Student: The target is an orphan protein from Pseudoalteromonas, or possibly one domain of it: MLSKYVSALAMCGLLVLSPFTYADLSSVPKPDNLDIRMQLDDEYPMILTGFVRLNAQQVLNFYFDKLGDPTNMVEEIGRQTLFFKQSNETIKISVYQQNDWTEISIMVTQ

The starting binder is a nanobody: QVQLQESGGGLVQAGGSLRLSCATSTHLSSLRRMAWFRQAPGKEREFVAVLLLKVGYTDYANSVKNRFTISRDNAKNTVYLQMNSLKPEDTAVYYCAALGRGPYRSPDQPGANWGQGTQVTVSS

The two are predicted to dock like this:
């Protein structure tokens, strides 16, 4: 009966030492040769936008490979938005293809 | 380890249709990606279709786009491949797979669970 209470004290000490949040947008994967046009990462929401010479399917596959399966996905005409959850952050990636270029917009919220 | 069983293969004339089934031993909600691959005699296994189960995203090999449809029935724990407008070059053993992480179009799928395959033969 007493062994159930001893384990709780050891767990509390270990949790204090383990930070699990992203520090900035630099840790979010980006395709090679992304032409970054705006990056605001001083505080949440952190935002990056840029353009790449990949089609939308190639960009989606890049993020599926790097981040795994999204927790939600919204599809509109010409625009696809992926949602990923990591730790206490939400990563929203919007993919919008225009001819030979694809716009990538990344937003990280807490 | 999930067990997969394909069914629904057979002989069909060109222009015809078949529906393949892949019964899974667990709820589809516990899986990430279900895919179909195929292997013709003397060829490497190739990607056919994928379904990302959580969000319903699908993708297809260019050779089957607009002719094949991947779908699911959660109540039956079954994934389907509807194959329309079949061609002789679609002749192959078709495998369903529960995929892990990584590029789903790759011929290599480390950590995947595979069914035993079902033969599809399309005659001219």
């Amino acid at each position: 009966m007493l062994s159930k209470y001893v384990s709780a004290l050891a767990m509390c000490g270990l949790l204090v030492l383990s930070p699990f949040t992203y520090a900035d947008l630099s840790s979010v994967p980006k395709p090679d040769n992304l032409d970054i046009r705006m990056q605001l990462d001083d505080e949440y929401p952190m935002i990056l936008t840029g353009f790449v010479r990949l089609n939308a399917q190639q960009v989606l596959n890049f993020y599926f490979d790097k981040l795994g399966d999204p927790t939600n996905m919204v599809e509109e005409i010409g625009r696809q938005t992926l949602f990923f959850k990591q730790s206490n952050e939400t990563i929203k990636i919007s993919v919008y293809q225009q001819n030979d270029w694809t716009e990538i917009s990344i937003m990280v919220t807490q | 380890q999930v067990q997969l069983q394909e069914s629904g293969g057979g002989l069909v004339q060109a222009g015809g249709s078949l529906r393949l089934s892949c019964a899974t031993s667990t709820h589809l909600s516990s899986l990430r990606r279900m895919a179909w691959f195929r292997q013709a005699p003397g060829k490497e296994r190739e990607f056919v279709a994928v379904l990302l189960l959580k969000v319903g995203y699908t993708d297809y090999a260019n050779s089957v786009k607009n002719r094949f449809t991947i779908s699911r029935d959660n109540a039956k724990n079954t994934v389907y491949l509807q194959m329309n407008s079949l061609k002789p070059e679609d002749t192959a053993v078709y495998y369903c797979a529960a995929l892990g992480r990584g590029p789903y179009r790759s011929p290599d799928q480390p950590g995947a669970n595979w069914g035993q395959g079902t033969q599809v033969t399309v005659s001219s």

Where does it sit?

Tutor: On the target's helical residues Gln57, Leu60, Asn61, Phe64 and Asp65, loop residues Gly68, Asp69 and Pro70, and strand residues Thr71, Asn72 and Met73. Numbering is sequential along each chain, with no antibody scheme. All structures and binding effects here are computed, and none is measured.

Student: Each mutation I name is in the binder, made on the incumbent, the best design so far. What about histidine in place of Arg33, in CDR1?

Tutor: It underperforms in silico. Arg33 lies against the target's Asp69 and forms a salt bridge with it, while the mutant has no reliable pose. Histidine, shorter and mostly neutral, probably cannot sustain that pairing.

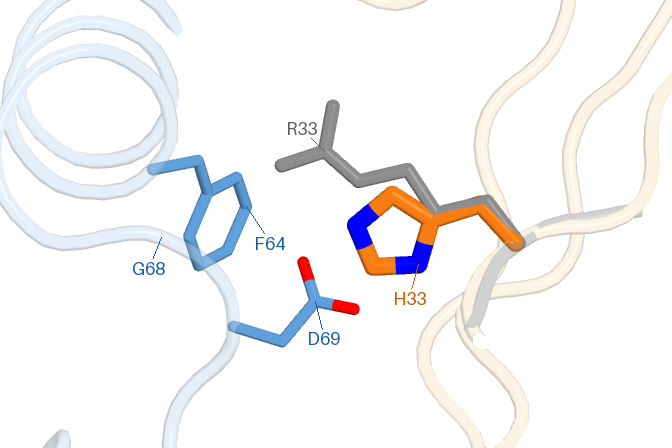
Histidine in place of Arg33, overlaid on the incumbent's pose near Phe64, Gly68 and Asp69, with the old side chain gray, the new one orange and target residues blue. Each close-up shows one of several predicted models, with close polar atoms joined by dashes; only those that persist from model to model count as bonds in the text.

Student: Leucine in place of Val55, in CDR2, with glutamine in place of Tyr104, in CDR3?

Tutor: The pair is predicted to impair binding. Val55 nestles against the target's Pro70, Asn72 and Met73, and Tyr104 hydrogen-bonds to its Asn61. The mutant's placement is uncertain, and either change could be responsible.

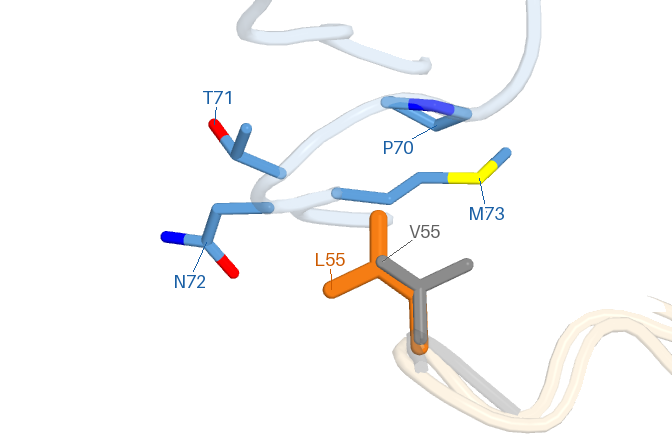
Leucine in place of Val55, overlaid on the incumbent's pose beside target residues Pro70 to Met73.

Student: Asparagine in place of Gly102 and methionine in place of Arg105, both in CDR3?

Tutor: This mutant underperforms in silico and finds no dependable pose. Gly102 only grazes the target's Asp65, and Arg105 its Asn61, so these faint contacts explain little.

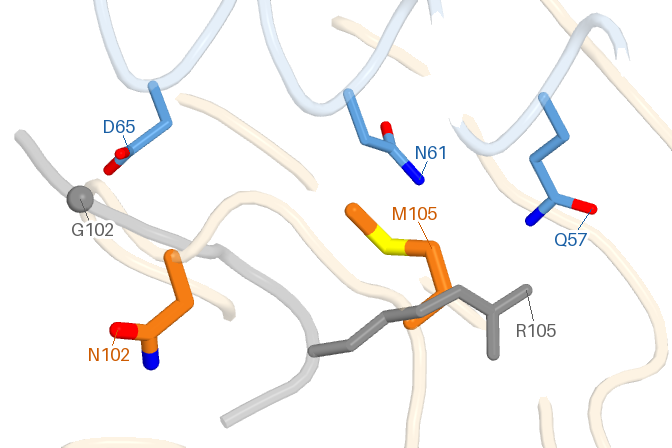
Asparagine in place of Gly102 and methionine in place of Arg105, with the target's Gln57, Asn61 and Asp65.

Student: And just lysine in place of Arg105?

Tutor: That is predicted to impair binding, leaving the pose in doubt. Lysine keeps the charge, so arginine's shape or hydrogen-bonding capacity may matter, though its light touch on the target's Asn61 does not show how.

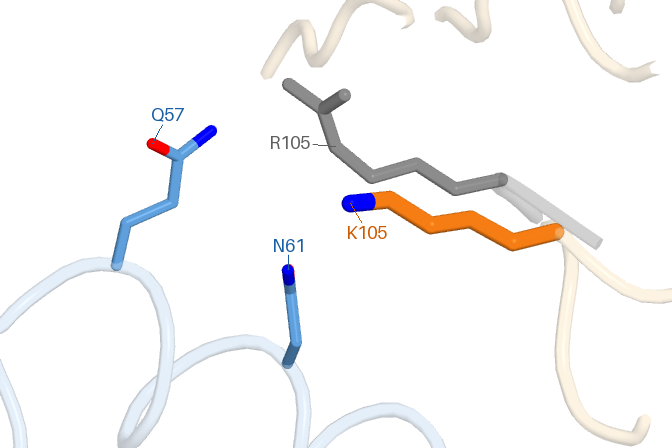
Lysine in place of Arg105, near the target's Gln57 and Asn61.

Student: Threonine in place of Leu52 and asparagine in place of Val55?

Tutor: Together they underperform in silico, with no settled pose. Leu52, in CDR2, rests on the target's Phe64 and Asp69. Making both it and Val55 polar plausibly weakens hydrophobic packing, but their effects cannot be separated.

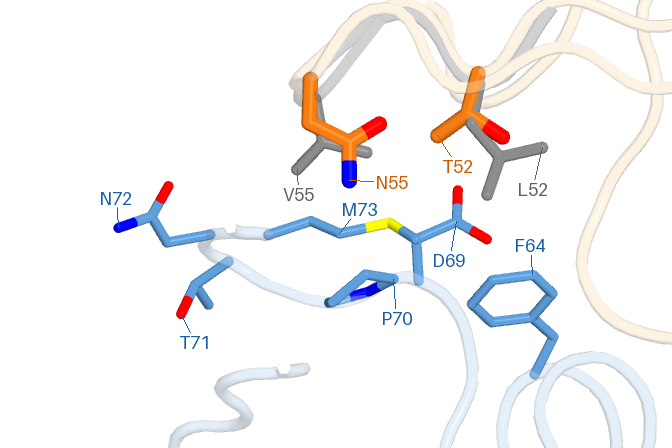
Threonine in place of Leu52 and asparagine in place of Val55, overlaid on the incumbent's pose near the target's Phe64 and Asp69 to Met73.

Student: Asparagine in place of both Arg101 and Pro103, in CDR3?

Tutor: This mutant outperforms in silico and becomes the incumbent. Position 101 has no lasting target contact before or after. Pro103 leans on the target's Asp65, whereas Asn103 makes a backbone hydrogen bond to it, perhaps using the amide hydrogen that proline lacks. The binder's Asp59 also gains a hydrogen bond to the target's Asn61. Neither mutation can take sole credit.

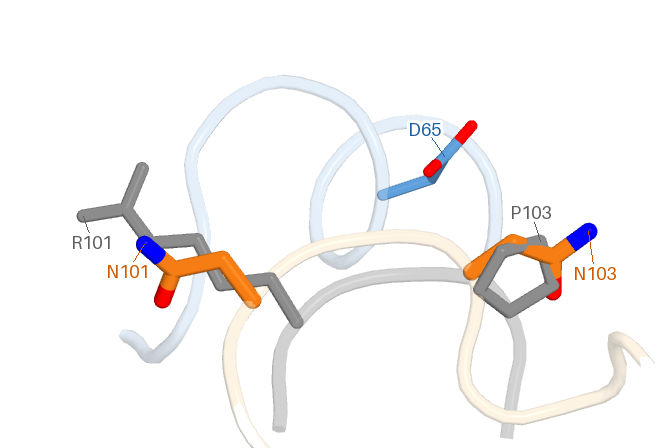
Asparagine in place of Arg101 and Pro103, with the target's Asp65.

Student: Tyrosine in place of Arg32, in CDR1?

Tutor: It is predicted to improve binding and is carried forward. Arg32 merely brushes the target's Asp69, while tyrosine lies against that residue and hydrogen-bonds to its backbone. This closer fit seems to outweigh the binder's Tyr104 losing contact with the target's Phe64.

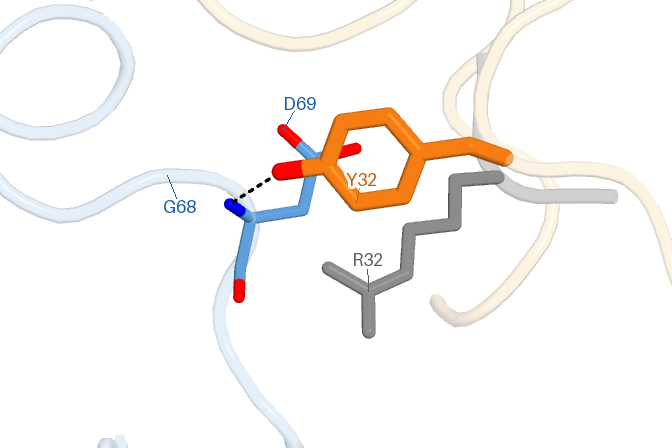
Tyrosine in place of Arg32, beside the target's Gly68 and Asp69.

Student: Phenylalanine in place of Val55?

Tutor: It underperforms in silico by a wide margin. The ring keeps valine's contacts and adds the target's Thr71, while the binder's Asn103 and Tyr104 gain contacts with Asn61. However, the binder's Arg33 and Leu52 stop packing against Asp69, and its Asp59 loses a hydrogen bond to the target's Gln57. The extra bulk may shift the whole binder.

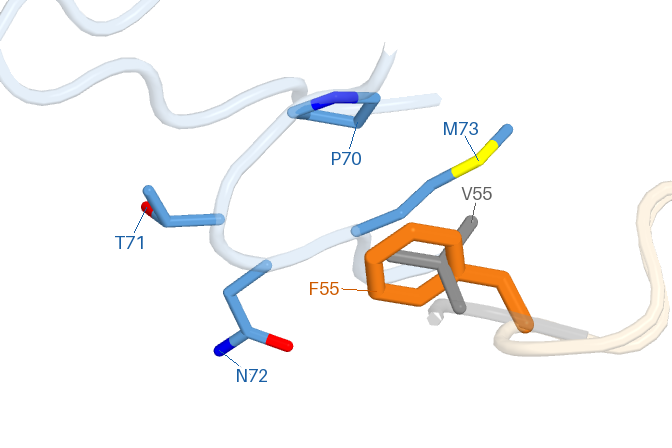
Phenylalanine in place of Val55, with target residues Pro70 to Met73.

Student: Valine in place of Leu52?

Tutor: That is predicted to impair binding severely, and no trustworthy pose emerges. Valine is hydrophobic too, but probably too short to reach the target's Phe64 and Asp69 as leucine does.

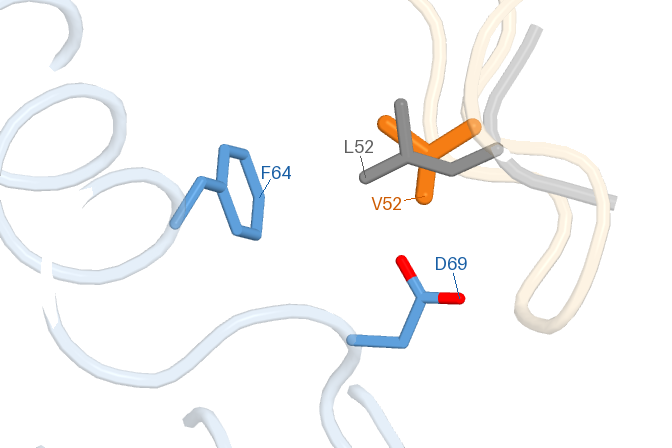
Valine in place of Leu52, near the target's Phe64 and Asp69.

Student: Arginine in place of both Leu52 and Gly102?

Tutor: The mutant underperforms heavily in silico and cannot be placed reliably. The target's Asp69 and Asp65 are nearby, but a long charged chain may fit poorly where leucine meets Phe64, or where glycine sits. Either could be at fault.

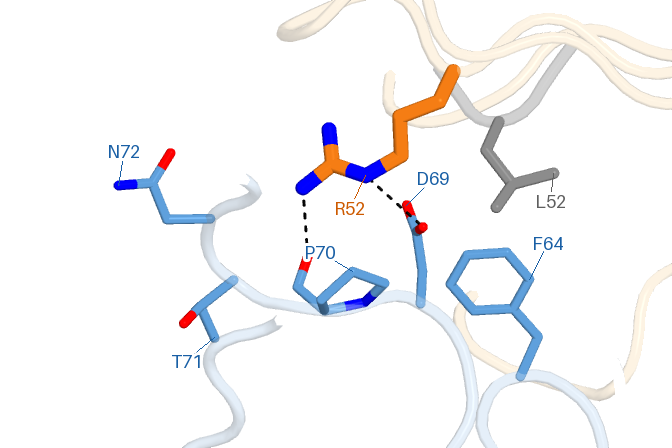
Arginine in place of Leu52, with the target's Phe64 and Asp69 to Asn72.

Student: Phenylalanine in place of Tyr57, in CDR2?

Tutor: It is predicted to impair binding. The ring still covers the target's Leu60, Phe64 and Met73, but the hydrogen bond to the target's Gln57 disappears. That suggests the hydroxyl is useful here.

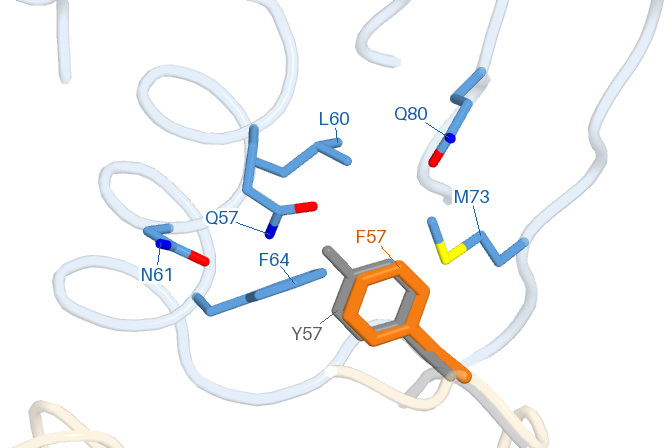
Phenylalanine in place of Tyr57, among the target's Gln57, Leu60, Asn61, Phe64 and Met73.

Student: Leucine in place of Tyr32, with threonine in place of Val55?

Tutor: They underperform sharply in silico. Leu32 still touches the target's Asp69 but loses the hydrogen bond to its backbone. Thr55 keeps valine's contacts, and the binder's Tyr104 regains the target's Phe64. The cost may lie in the lost bond, in a hydroxyl beside greasy Pro70 and Met73, or in both.

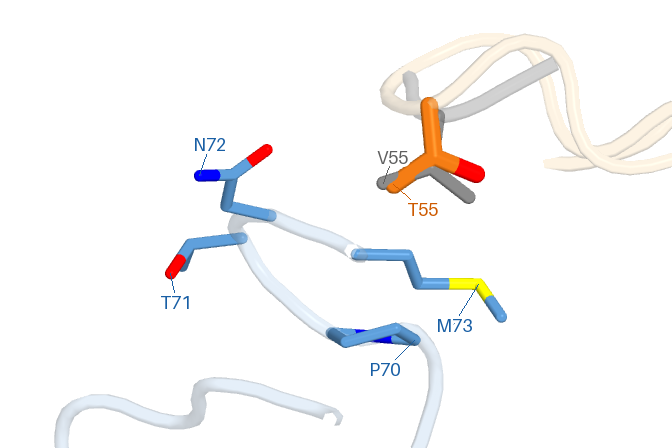
Threonine in place of Val55, against target residues Pro70 to Met73.

Student: Asparagine in place of Tyr32 and alanine in place of Gly102?

Tutor: The combination is predicted to impair binding. Asn32 hardly reaches the target's Asp69, giving up tyrosine's packing and hydrogen bond, while Ala102 skims Asp65 as glycine does. The visible loss is at position 32, though alanine may contribute.

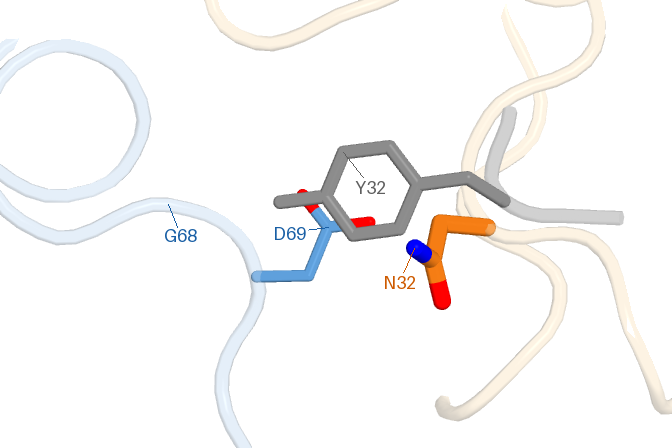
Asparagine in place of Tyr32, near the target's Gly68 and Asp69.

Student: Phenylalanine in place of Tyr104?

Tutor: This outperforms in silico, giving a new incumbent. Tyrosine's hydrogen bond to the target's Asn61 goes, but the ring now lies against Asn61 and Phe64, and the binder's Tyr57 picks up a hydrogen bond to Asn61. Unlike position 57, this spot seems better served by a plain aromatic ring.

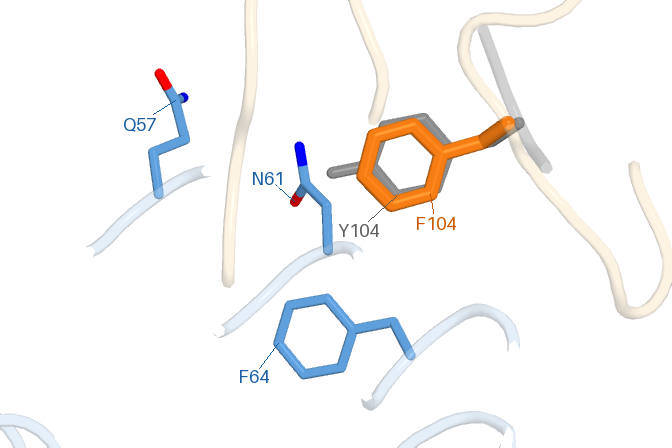
Phenylalanine in place of Tyr104, with the target's Gln57, Asn61 and Phe64.

Student: Tryptophan in place of Tyr32 and glycine in place of Asp59, in CDR2?

Tutor: They are predicted to impair binding greatly, and the pose becomes unreliable. Glycine cannot supply Asp59's side-chain hydrogen bonds to the target's Gln57 and Asn61, and tryptophan may be too bulky beside Asp69. Their shares are unknown.

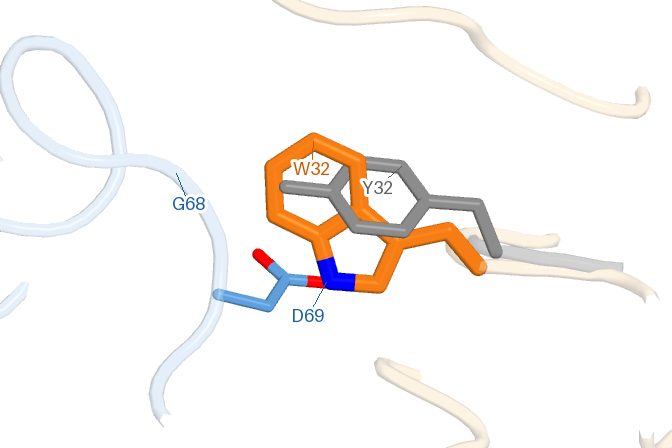
Tryptophan in place of Tyr32, overlaid on the incumbent's pose by the target's Gly68 and Asp69.

Student: Tyrosine in place of Arg33?

Tutor: It underperforms markedly in silico, with no convincing pose. In this incumbent, Arg33 hydrogen-bonds to the backbone of the target's Phe64 as well as pairing with Asp69. Like histidine, tyrosine probably lacks the charge and flexible reach required.

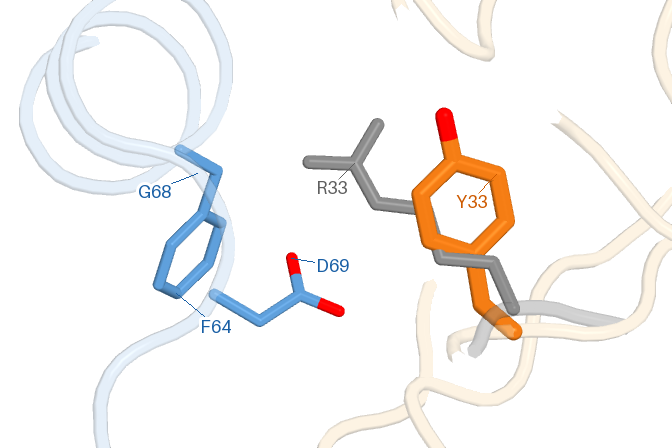
Tyrosine in place of Arg33, overlaid on the incumbent's pose near the target's Phe64, Gly68 and Asp69.

Student: Lysine in place of Asp59 and aspartate in place of Gly102?

Tutor: These are predicted to impair binding strongly, leaving no clear placement. Lysine cannot accept hydrogen bonds from the target's Gln57 and Asn61 as aspartate can. Asp102, where glycine grazes Phe64 and Asp65, might be repelled by the latter. Both explanations are tentative.

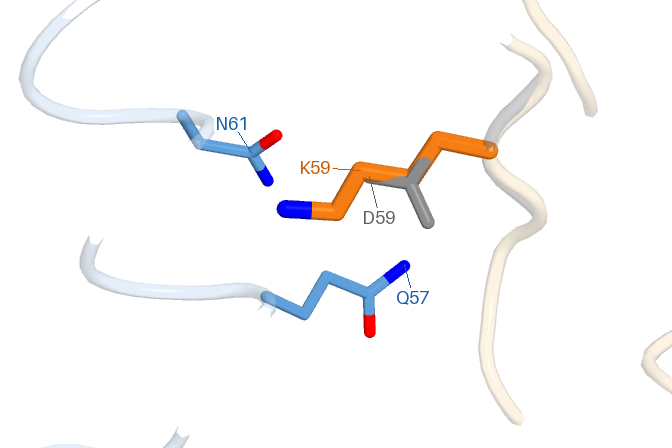
Lysine in place of Asp59, overlaid on the incumbent's pose near the target's Gln57 and Asn61.

Student: Leucine in place of Arg33, with arginine in place of Lys54, in CDR2?

Tutor: This mutant underperforms drastically in silico and has no secure pose. Leucine cannot form the salt bridge to the target's Asp69, which fits the other losses at position 33. Lys54 rests on the target's Thr71, and the effect of arginine there remains unresolved.

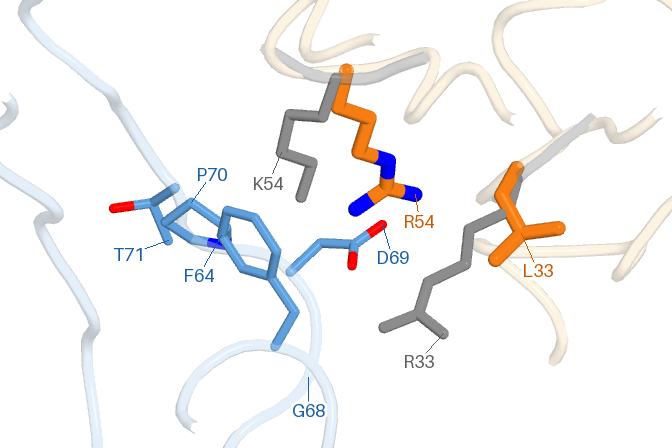
Leucine in place of Arg33 and arginine in place of Lys54, overlaid on the incumbent's pose by the target's Phe64 and Gly68 to Thr71.

Student: Lysine in place of Tyr32 and tyrosine in place of Asp59?

Tutor: The pair is predicted to improve binding and takes over as incumbent. Lys32 scarcely meets the target's Asp69, and Tyr59 lies against Gln57 without aspartate's hydrogen bonds. The binder's Tyr57 leaves Leu60, and Asn103 loses its backbone bond to Asp65, but Arg105 gains a salt bridge with that aspartate. This bridge, and a more positive binder facing an acidic patch, may offset the losses, though neither mutation is isolated.

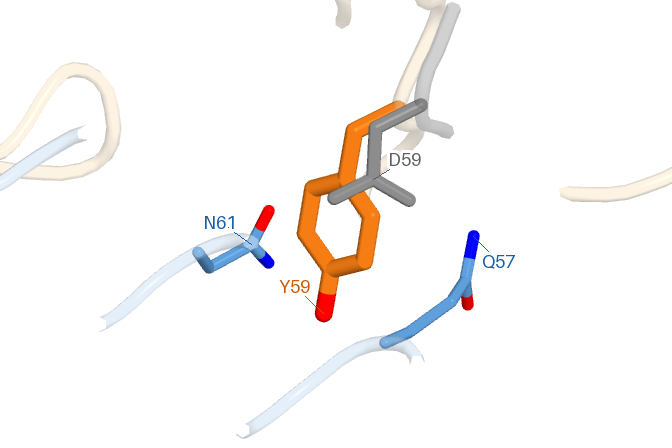
Tyrosine in place of Asp59, with the target's Gln57 and Asn61.

Student: Which design is best overall?

Tutor: That incumbent, carrying Lys32, Tyr59, Asn101, Asn103 and Phe104. It far outperforms the starting nanobody in silico, with a confidently predicted interface. Its sequence is: QVQLQESGGGLVQAGGSLRLSCATSTHLSSLKRMAWFRQAPGKEREFVAVLLLKVGYTYYANSVKNRFTISRDNAKNTVYLQMNSLKPEDTAVYYCAALGNGNFRSPDQPGANWGQGTQVTVSS

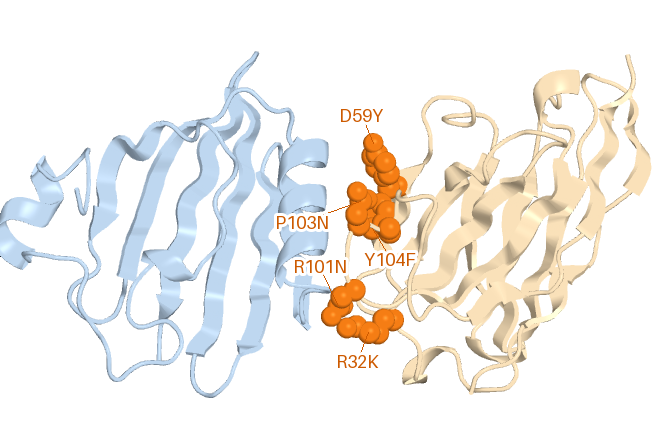
The final complex, with the target pale blue, the binder pale orange and side chains that differ from the start as orange spheres.

Student: What does this target want from a binder?

Tutor: The predictions favor arginines facing its aspartates, with the binder's Arg33 at Asp69 and Arg105 at Asp65. Around the target's Phe64, they favor hydrophobic packing from Leu52, Phe104 and Tyr57, the last keeping its hydroxyl for a hydrogen bond. Compact, nonpolar Val55 suits the patch formed by the target's Pro70, Asn72 and Met73.

Lys32, Tyr59, Asn101 and Asn103 are supported only in pairs, and the hydrogen bonds made from positions 32, 59 and 103 appear dispensable in the best design. The predictions argue against replacing either arginine, shortening Leu52, enlarging Val55 or removing Tyr57's hydroxyl. Keeping Gly102 also looks prudent, although it is only ever changed alongside another residue.